Editing an antibody Fv against LexA

The binder covers a largely helical surface of LexA, the SOS-response transcriptional repressor of Plesiocystis pacifica, where charged side chains lie among nonpolar ones. Every structure and outcome here is a computer prediction, and no binding has been measured.

Target sequence: MNAMDQLKQCRPLTARQARVLELIQVMTTERGYPPTRRELRDRLGLKSTTSVQEYLKALQAKGRIQLDAKVGRGIRIMGLLYLEK

Starting Fv: VH: QVQLVQSGGGVVQPRRSLRLSCAASGFTLSNYEMHWVRQAPGKGLEWVAVIFIVEGFQYYADSVKGRFTVSRDNSKNTLYLQMNSLRAEDTSVYYCARYRYFLASGGSLAPAADTWGQGTLVTVSS VL: QPVLTQPPSASGSPGQRVTISCSGSSSDIEGYYINWYQQLPGTAPKLLIYSNNKRPSGVPDRFSGSKSGTSASLAISGLQSEDEAVYYCAADRLVFDPDTVFGGGTKLTVL

Backbone model:
């Protein structure tokens, strides 16, 4: 990834986008696997997974996650570290 | 083994500043939401602030917004609360707390403060 | 966000069962997870109950929590003198705001 691509992916998050990313990160680290869209919907108090998908697309566009549409748990946080036990 | 050890309190005049420290051991501070909660003498618990795992994001109670700043130094595994423009009503014991999200039935997660520091008294008086 | 109301005090004799209520200012706290914290005199709060009714490791099963759509309760059976403390309920929002709302606390006296 060249420097221009890195700069594009470092665009700042909105506060709401940061909250979604925060929840993906804590849910992943506490369980060892990423949340589903439905689990995020429920925690965020949203009515539909479509709203969740809008946040996920924004986070991917900003380089914070990668999405695999073929897998129900297909959210991968870029640079996630395991918790030490 | 998981522990939060606080320091930095004291007696201070109104409109002055003070920085509280909360040193973590037995876990990596930056992997958790860290919160500040205060308790005025003889009163209940009042939530103050959170610093996110996601860098650059914090949230504050309205009563302290613009005056208090939460931060962390990952190399020292230490959480800070910078308190500026202190007022008499800021007199409290200040606790740092580690929040975890616990897996509940049906895949839901619920946050809870599973570890608390010992508390640091801040007295604002003239 | 909800205001959590607790009775300011409660009492019981050793061996008895005591309940402490926690009521939301809105008619429905169903969208919130309720935690309970115990604060022994002169100490920091300690997590006693999380996720409405779960106990952390090391908390005896004589402590139990429950929640209905309008209120939550902490029950303490087999009351002991060392249970004399202030008990706080707390709720965290299920939406984007990460703040915690605490109840006013209930001072439990063991007679």
């Amino acid at each position: 990834m060249n420097a221009m691509d890195q700069l594009k992916q470092c665009r700042p998050l909105t506060a709401r986008q940061a909250r979604v990313l925060e929840l993906i990160q804590v849910m992943t680290t506490e369980r060892g696997y990423p949340p589903t869209r439905r689990e995020l919907r429920d925690r965020l108090g949203l009515k539909s997974t479509t709203s969740v998908q809008e946040y996920l697309k924004a986070l991917q566009a900003k380089g914070r996650i990668q999405l695999d549409a073929k897998v129900g748990r297909g959210i991968r946080i870029m640079g996630l570290l395991y918790l030490e036990k | 083994q998981v522990q939060l050890v606080q320091s930095g309190g004291g007696v201070v005049q109104p409109r002055r500043s003070l920085r509280l420290s909360c040193a973590a051991s037995g876990f990596t501070l930056s992997n958790y939401e860290m919160h500040w909660v205060r308790q005025a003498p003889g009163k209940g618990l009042e939530w103050v602030a959170v610093i996110f795992i996601v860098e650059g994001f914090q949230y504050y109670a309205d009563s302290v917004k613009g005056r208090f700043t939460v931060s962390r130094d990952n190399s020292k595994n230490t959480l800070y609360l910078q308190m500026n423009s202190l007022r008499a009503e800021d007199t409290s014991v200040y606790y740092c707390a580690r929040y975890r999200y616990f897996l509940a039935s049906g895949g839901s997660l619920a946050p809870a403060a599973d570890t608390w520091g010992q508390g640091t008294l801040v007295t604002v008086s003239s | 966000q909800p205001v959590l109301t607790q009775p300011p005090s409660a009492s019981g004799s050793p061996g008895q069962r005591v309940t402490i209520s926690c009521s939301g200012s809105s008619s429905d706290i169903e969208g919130y997870y309720i935690n309970w914290y115990q604060q022994l005199p002169g100490t920091a709060p300690k997590l006693l109950i999380y996720s409405n009714n779960k106990r952390p490791s090391g908390v005896p099963d004589r402590f139990s929590g429950s929640k209905s759509g309008t209120s939550a309760s902490l029950a303490i059976s087999g009351l002991q003198s060392e249970d004399e403390a202030v008990y706080y309920c707390a709720a965290d929002r299920l939406v984007f705001d990460p703040d915690t709302v605490f109840g006013g606390g209930t001072k439990l006296t063991v007679l």

Numbering is sequential along each chain. Binder residues are marked heavy-chain or light-chain, and all others belong to the target. Each variant is compared with the baseline, the best design so far, which changes only when a variant improves on it.

1. Heavy-chain N31R lengthens a CDR-H1 residue that has no steady target contact. What follows for predicted binding is no net effect. The arginine only grazes L81, Y82 and L83, probably too lightly to matter.

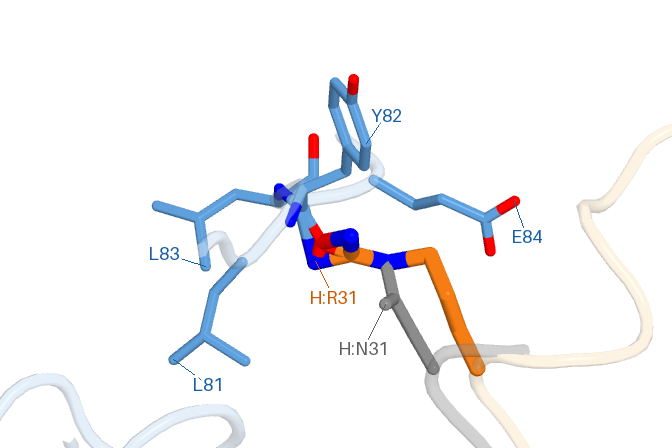
Heavy-chain N31R near L81, Y82, L83 and E84, with the old side chain gray, the new one orange and target residues blue. Each close-up shows one of several predicted models, with close polar atoms joined by dashes; the text goes by what most predictions agree on, which may be fewer bonds.

2. Heavy-chain F52N replaces a CDR-H2 ring that rests against R19 and E22. The predicted call: far worse. The complex can no longer be modelled with confidence. These charged target residues have nonpolar stems, which a small polar amide probably covers poorly.

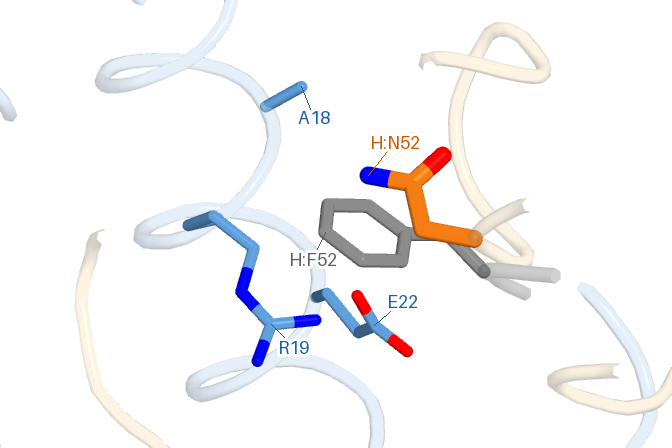
Heavy-chain F52N with A18, R19 and E22.

3. Heavy-chain V54I enlarges a CDR-H2 residue that touches L21 and E22 and hydrogen-bonds to E22 through its backbone. By the model's reckoning, this variant binds about as well as the baseline. Isoleucine keeps the same contacts, suggesting that one extra carbon fits but adds little.

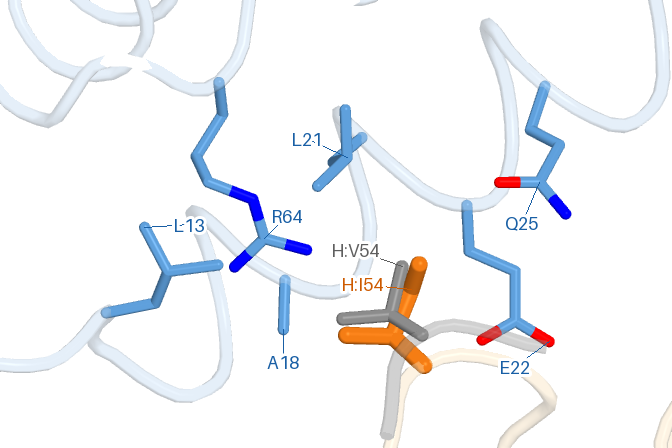
Heavy-chain V54I with A18, L21, E22 and Q25.

4. Heavy-chain A110 in CDR-H3 makes no steady target contact. When A110T is introduced, predicted binding holds steady. Threonine also stays clear of the target, and a new hydrogen bond elsewhere, from heavy-chain T28 to E84, brings no evident benefit.

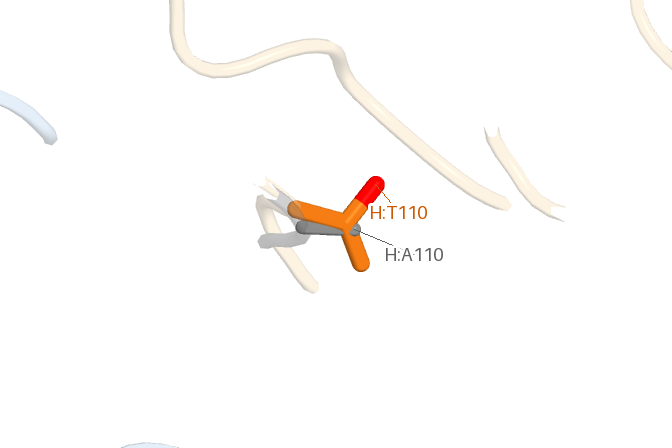
Heavy-chain A110T, with no target residue close enough to draw.

5. Heavy-chain F52I and F57Y change two CDR-H2 rings, the first lying against R19 and E22, the second against L13, T14, A15 and A18. What follows for predicted binding is enhancement, and both edits enter the baseline.

Heavy-chain I52 meets A18 and E22, while heavy-chain Y57 touches L13 and A18 and hydrogen-bonds to the L13 backbone. Heavy-chain Y59 gains contact with R19 and a hydrogen bond to the A15 backbone. These bonds may outweigh the loss of R19's salt bridge with heavy-chain E33 and its hydrogen bond with heavy-chain Y101, which also leaves L23. Neither edit can be credited alone.

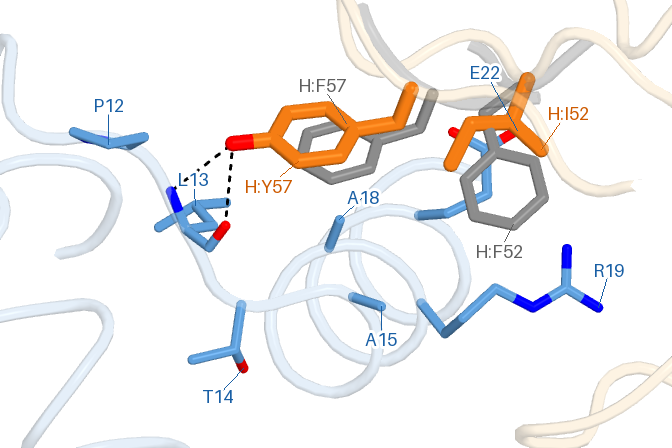
Heavy-chain F52I and F57Y with L13, T14, A15, A18, R19 and E22.

6. Heavy-chain L109V shortens a CDR-H3 side chain that contacts V26, M27 and E30. The predicted call: better, so the edit is carried forward. Valine gives up V26, keeps M27 and E30, and adds a hydrogen bond from its backbone to R43. The salt bridge between heavy-chain E33 and R19 also returns. A compact, branched side chain may let the loop settle more favorably.

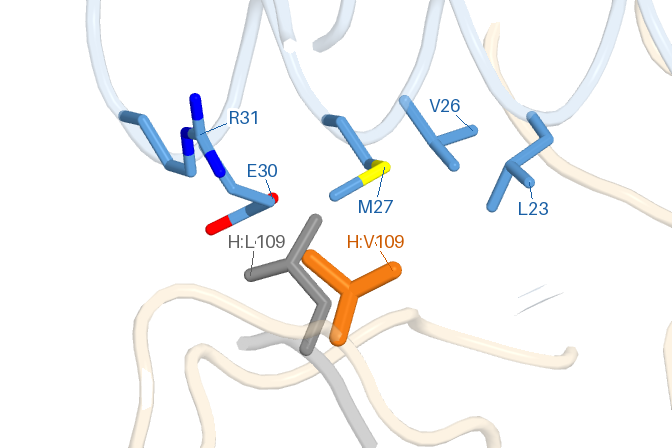
Heavy-chain L109V with V26, M27, E30 and R31.

7. Heavy-chain S108W in CDR-H3 is paired with light-chain L94I in CDR-L3. The serine just reaches R43, and the leucine now only brushes R43, L44 and G45. By the model's reckoning, this variant is a far weaker binder than the baseline.

Tryptophan lies against D42 and R43, while isoleucine has no steady contact. Heavy-chain E55 gains a salt bridge with R64, but heavy-chain I52 leaves A18 and heavy-chain Y59 loses its hold on A15. Either edit may shift the Fv enough to disturb CDR-H2.

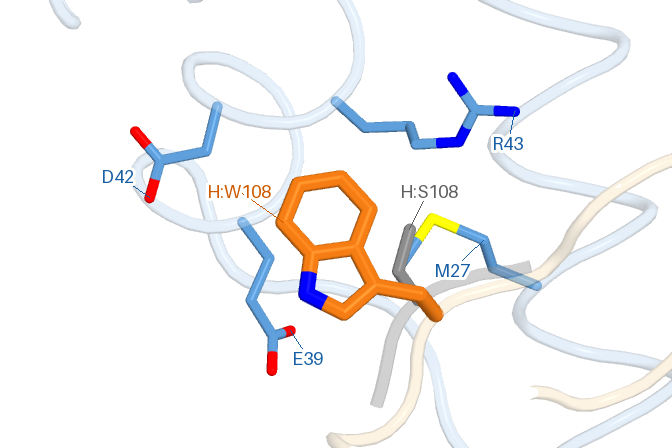
Heavy-chain S108W with M27, E39, D42 and R43.

8. Heavy-chain Y101 in CDR-H3 rests against V26. When Y101L is introduced, predicted binding declines sharply. Leucine still touches V26, so that contact does not explain the result. Heavy-chain I52 loses A18 and heavy-chain V109 loses E30, suggesting that the tyrosine helps position the surrounding loops.

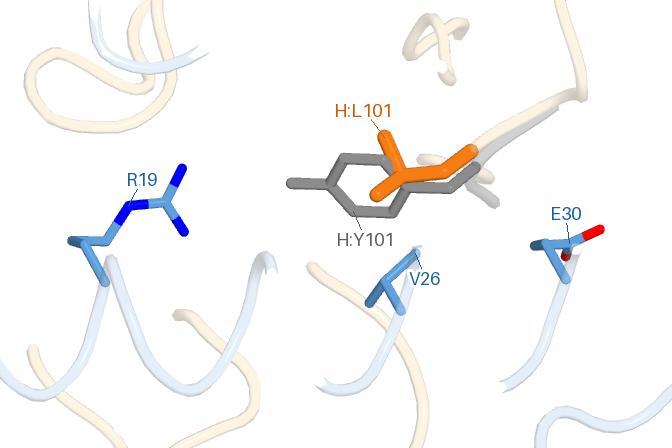
Heavy-chain Y101L with R19, V26 and E30.

9. Heavy-chain Y101S removes the ring beside V26, while light-chain F96L removes a CDR-L3 ring set among R16, V20, L44, L46 and Y55. What follows for predicted binding is severe impairment.

Serine merely skims V26 and E30, leucine keeps only R16 and L44, and heavy-chain L103 loses R31. A new salt bridge from light-chain D97 to R16 does not compensate. Lost nonpolar contact is a likely cause, though each edit's share is unknown.

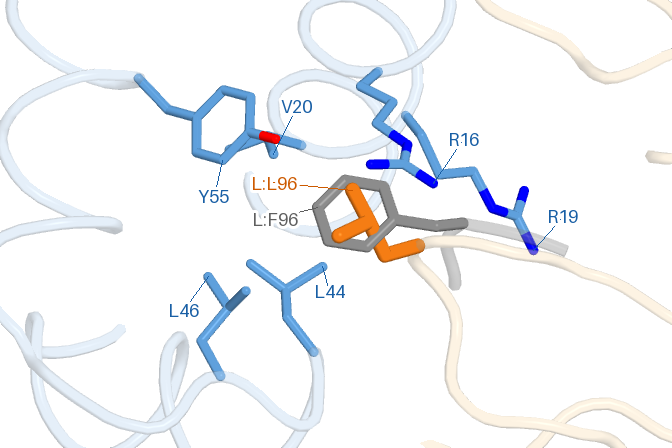
Light-chain F96L with R16, V20, L44, L46 and Y55.

10. Heavy-chain S105P alters a CDR-H3 residue with no steady target contact. The predicted call: no real difference. Proline makes no steady contact either, and the loop apparently tolerates its restricted backbone.

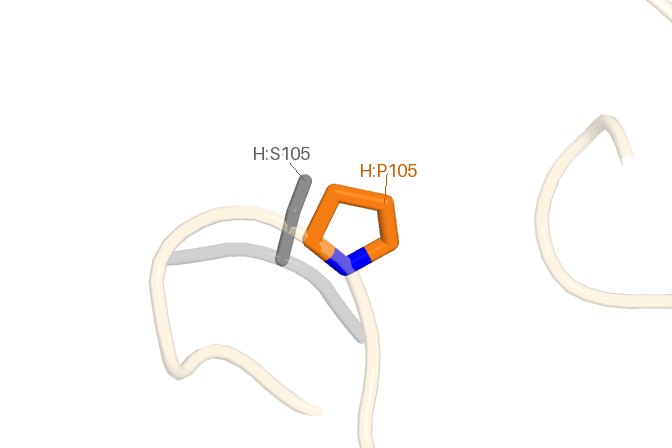
Heavy-chain S105P, with no target residue close enough to draw.

11. Heavy-chain V54F and V109Y put rings in place of two valines, the first beside L21 and E22, the second beside M27 and E30. By the model's reckoning, this variant binds far more weakly than the baseline. No reliable arrangement of the complex emerges. Crowding at either site is plausible, and could disrupt the valines' backbone hydrogen bonds to E22 and R43.

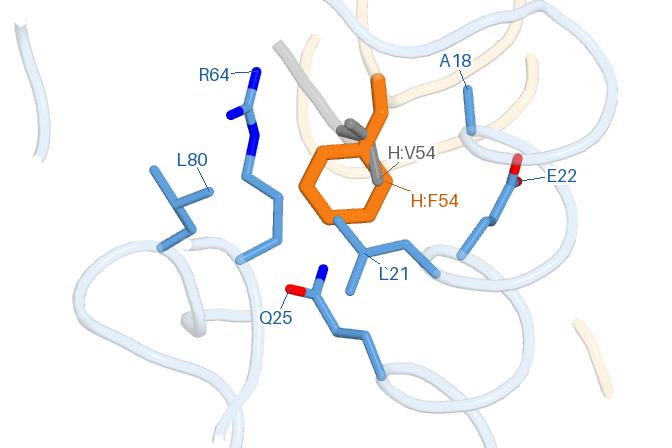
Heavy-chain V54F with A18, L21, E22 and Q25.

12. Heavy-chain V54M places a flexible side chain by L21 and E22, and heavy-chain V109G removes the one touching M27 and E30. When both are introduced, predicted binding declines steeply. The placement of the Fv is again uncertain. Methionine may fit poorly, or glycine may sacrifice contact and loosen the loop.

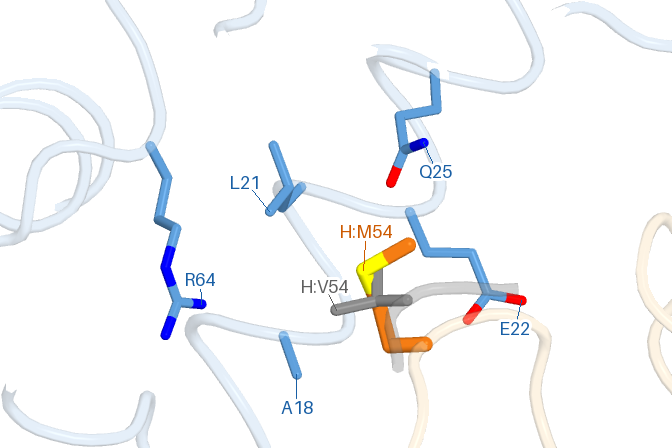
Heavy-chain V54M with A18, L21, E22 and Q25.

13. Heavy-chain E33P replaces the CDR-H1 glutamate that pairs with R19 and lies near the like-charged E22. Heavy-chain I52L reshapes the side chain now covering A18, R19 and E22. What follows for predicted binding is major impairment, with no trustworthy structure to inspect. Proline cannot form the salt bridge and may distort the backbone, but leucine's different branching could also be responsible.

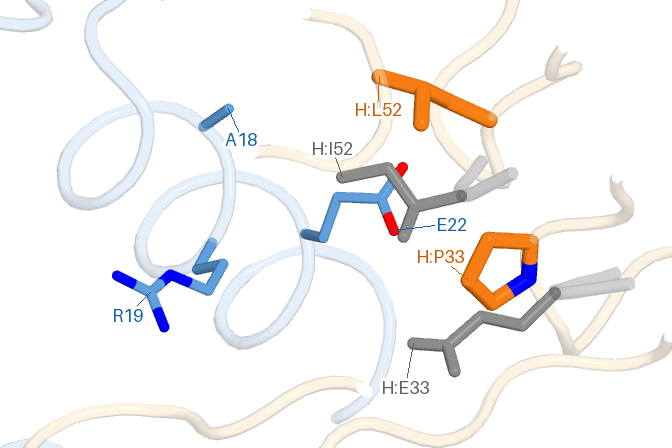
Heavy-chain E33P and I52L with A18, R19 and E22.

14. Heavy-chain I52F restores the original ring at the position touching A18, R19 and E22, while light-chain E30A trims a CDR-L1 residue with no steady contact. The predicted call: far worse.

Phenylalanine reaches the same target residues, and alanine reaches none. However, heavy-chain Y59 loses its contact with R19 and its hydrogen bond to A15. The ring may displace this tyrosine, although an indirect effect of the light-chain edit cannot be excluded.

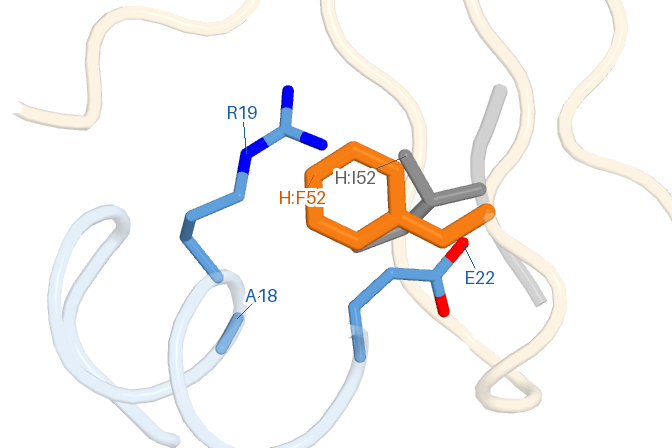
Heavy-chain I52F with A18, R19 and E22.

15. Heavy-chain Y59S removes the CDR-H2 ring that contacts A15 and R19 and hydrogen-bonds to the A15 backbone. Light-chain L94R adds charge at a position only lightly touching R43, L44 and G45. By the model's reckoning, this variant is a weaker binder than the baseline.

Serine has no steady contact, and arginine stays as peripheral as leucine. Losing the tyrosine's interactions is a plausible cause, but positive charge near R43 may contribute.

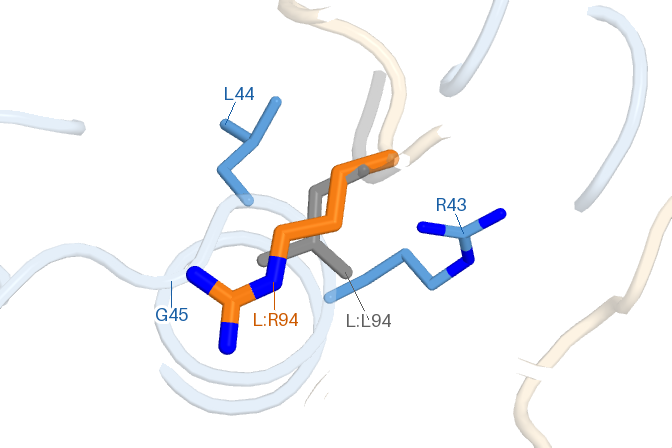
Light-chain L94R with R43, L44 and G45.

The best design overall is variant 6, carrying heavy-chain F52I, F57Y and L109V. It is predicted to bind far better than the starting Fv, with moderate confidence in the modelled interface.

Final Fv: VH: QVQLVQSGGGVVQPRRSLRLSCAASGFTLSNYEMHWVRQAPGKGLEWVAVIIIVEGYQYYADSVKGRFTVSRDNSKNTLYLQMNSLRAEDTSVYYCARYRYFLASGGSVAPAADTWGQGTLVTVSS VL: QPVLTQPPSASGSPGQRVTISCSGSSSDIEGYYINWYQQLPGTAPKLLIYSNNKRPSGVPDRFSGSKSGTSASLAISGLQSEDEAVYYCAADRLVFDPDTVFGGGTKLTVL

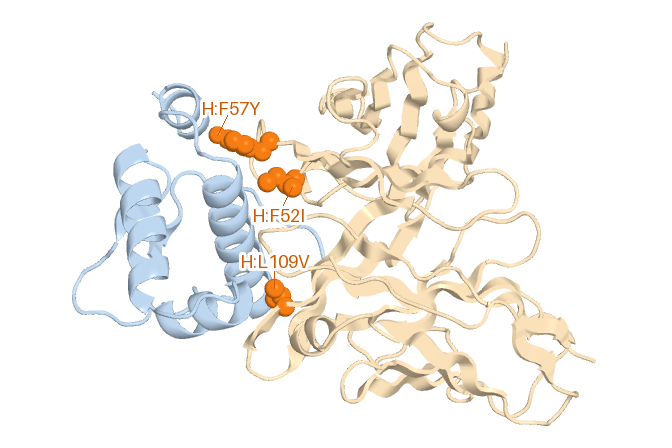
The final complex, with the target pale blue, the binder pale orange and side chains that differ from the start as orange spheres.

Against this target, the predictions favor nonpolar cover along the helix containing A18, R19 and E22, supported by hydrogen bonds involving backbone atoms. In the heavy chain, that means isoleucine at 52, valine or isoleucine at 54, and tyrosines at 57 and 59 reaching the L13 and A15 backbone. They also favor heavy-chain Y101 beside V26 and the compact heavy-chain V109 against M27 and E30. The best model retains heavy-chain E33 opposite R19, light-chain V95 against R19, L23, R43 and L44, and the light-chain F96 ring among V20, L44, L46 and Y55, though none of these is tested alone.

The clearest edits to avoid are heavy-chain F52N and Y101L. Paired edits also counsel caution with rings at heavy-chain 54, 108 and 109, and with shrinking heavy-chain Y59, heavy-chain V109 or light-chain F96. The edits tried at heavy-chain 31, 105 and 110 are tolerated but offer no predicted gain.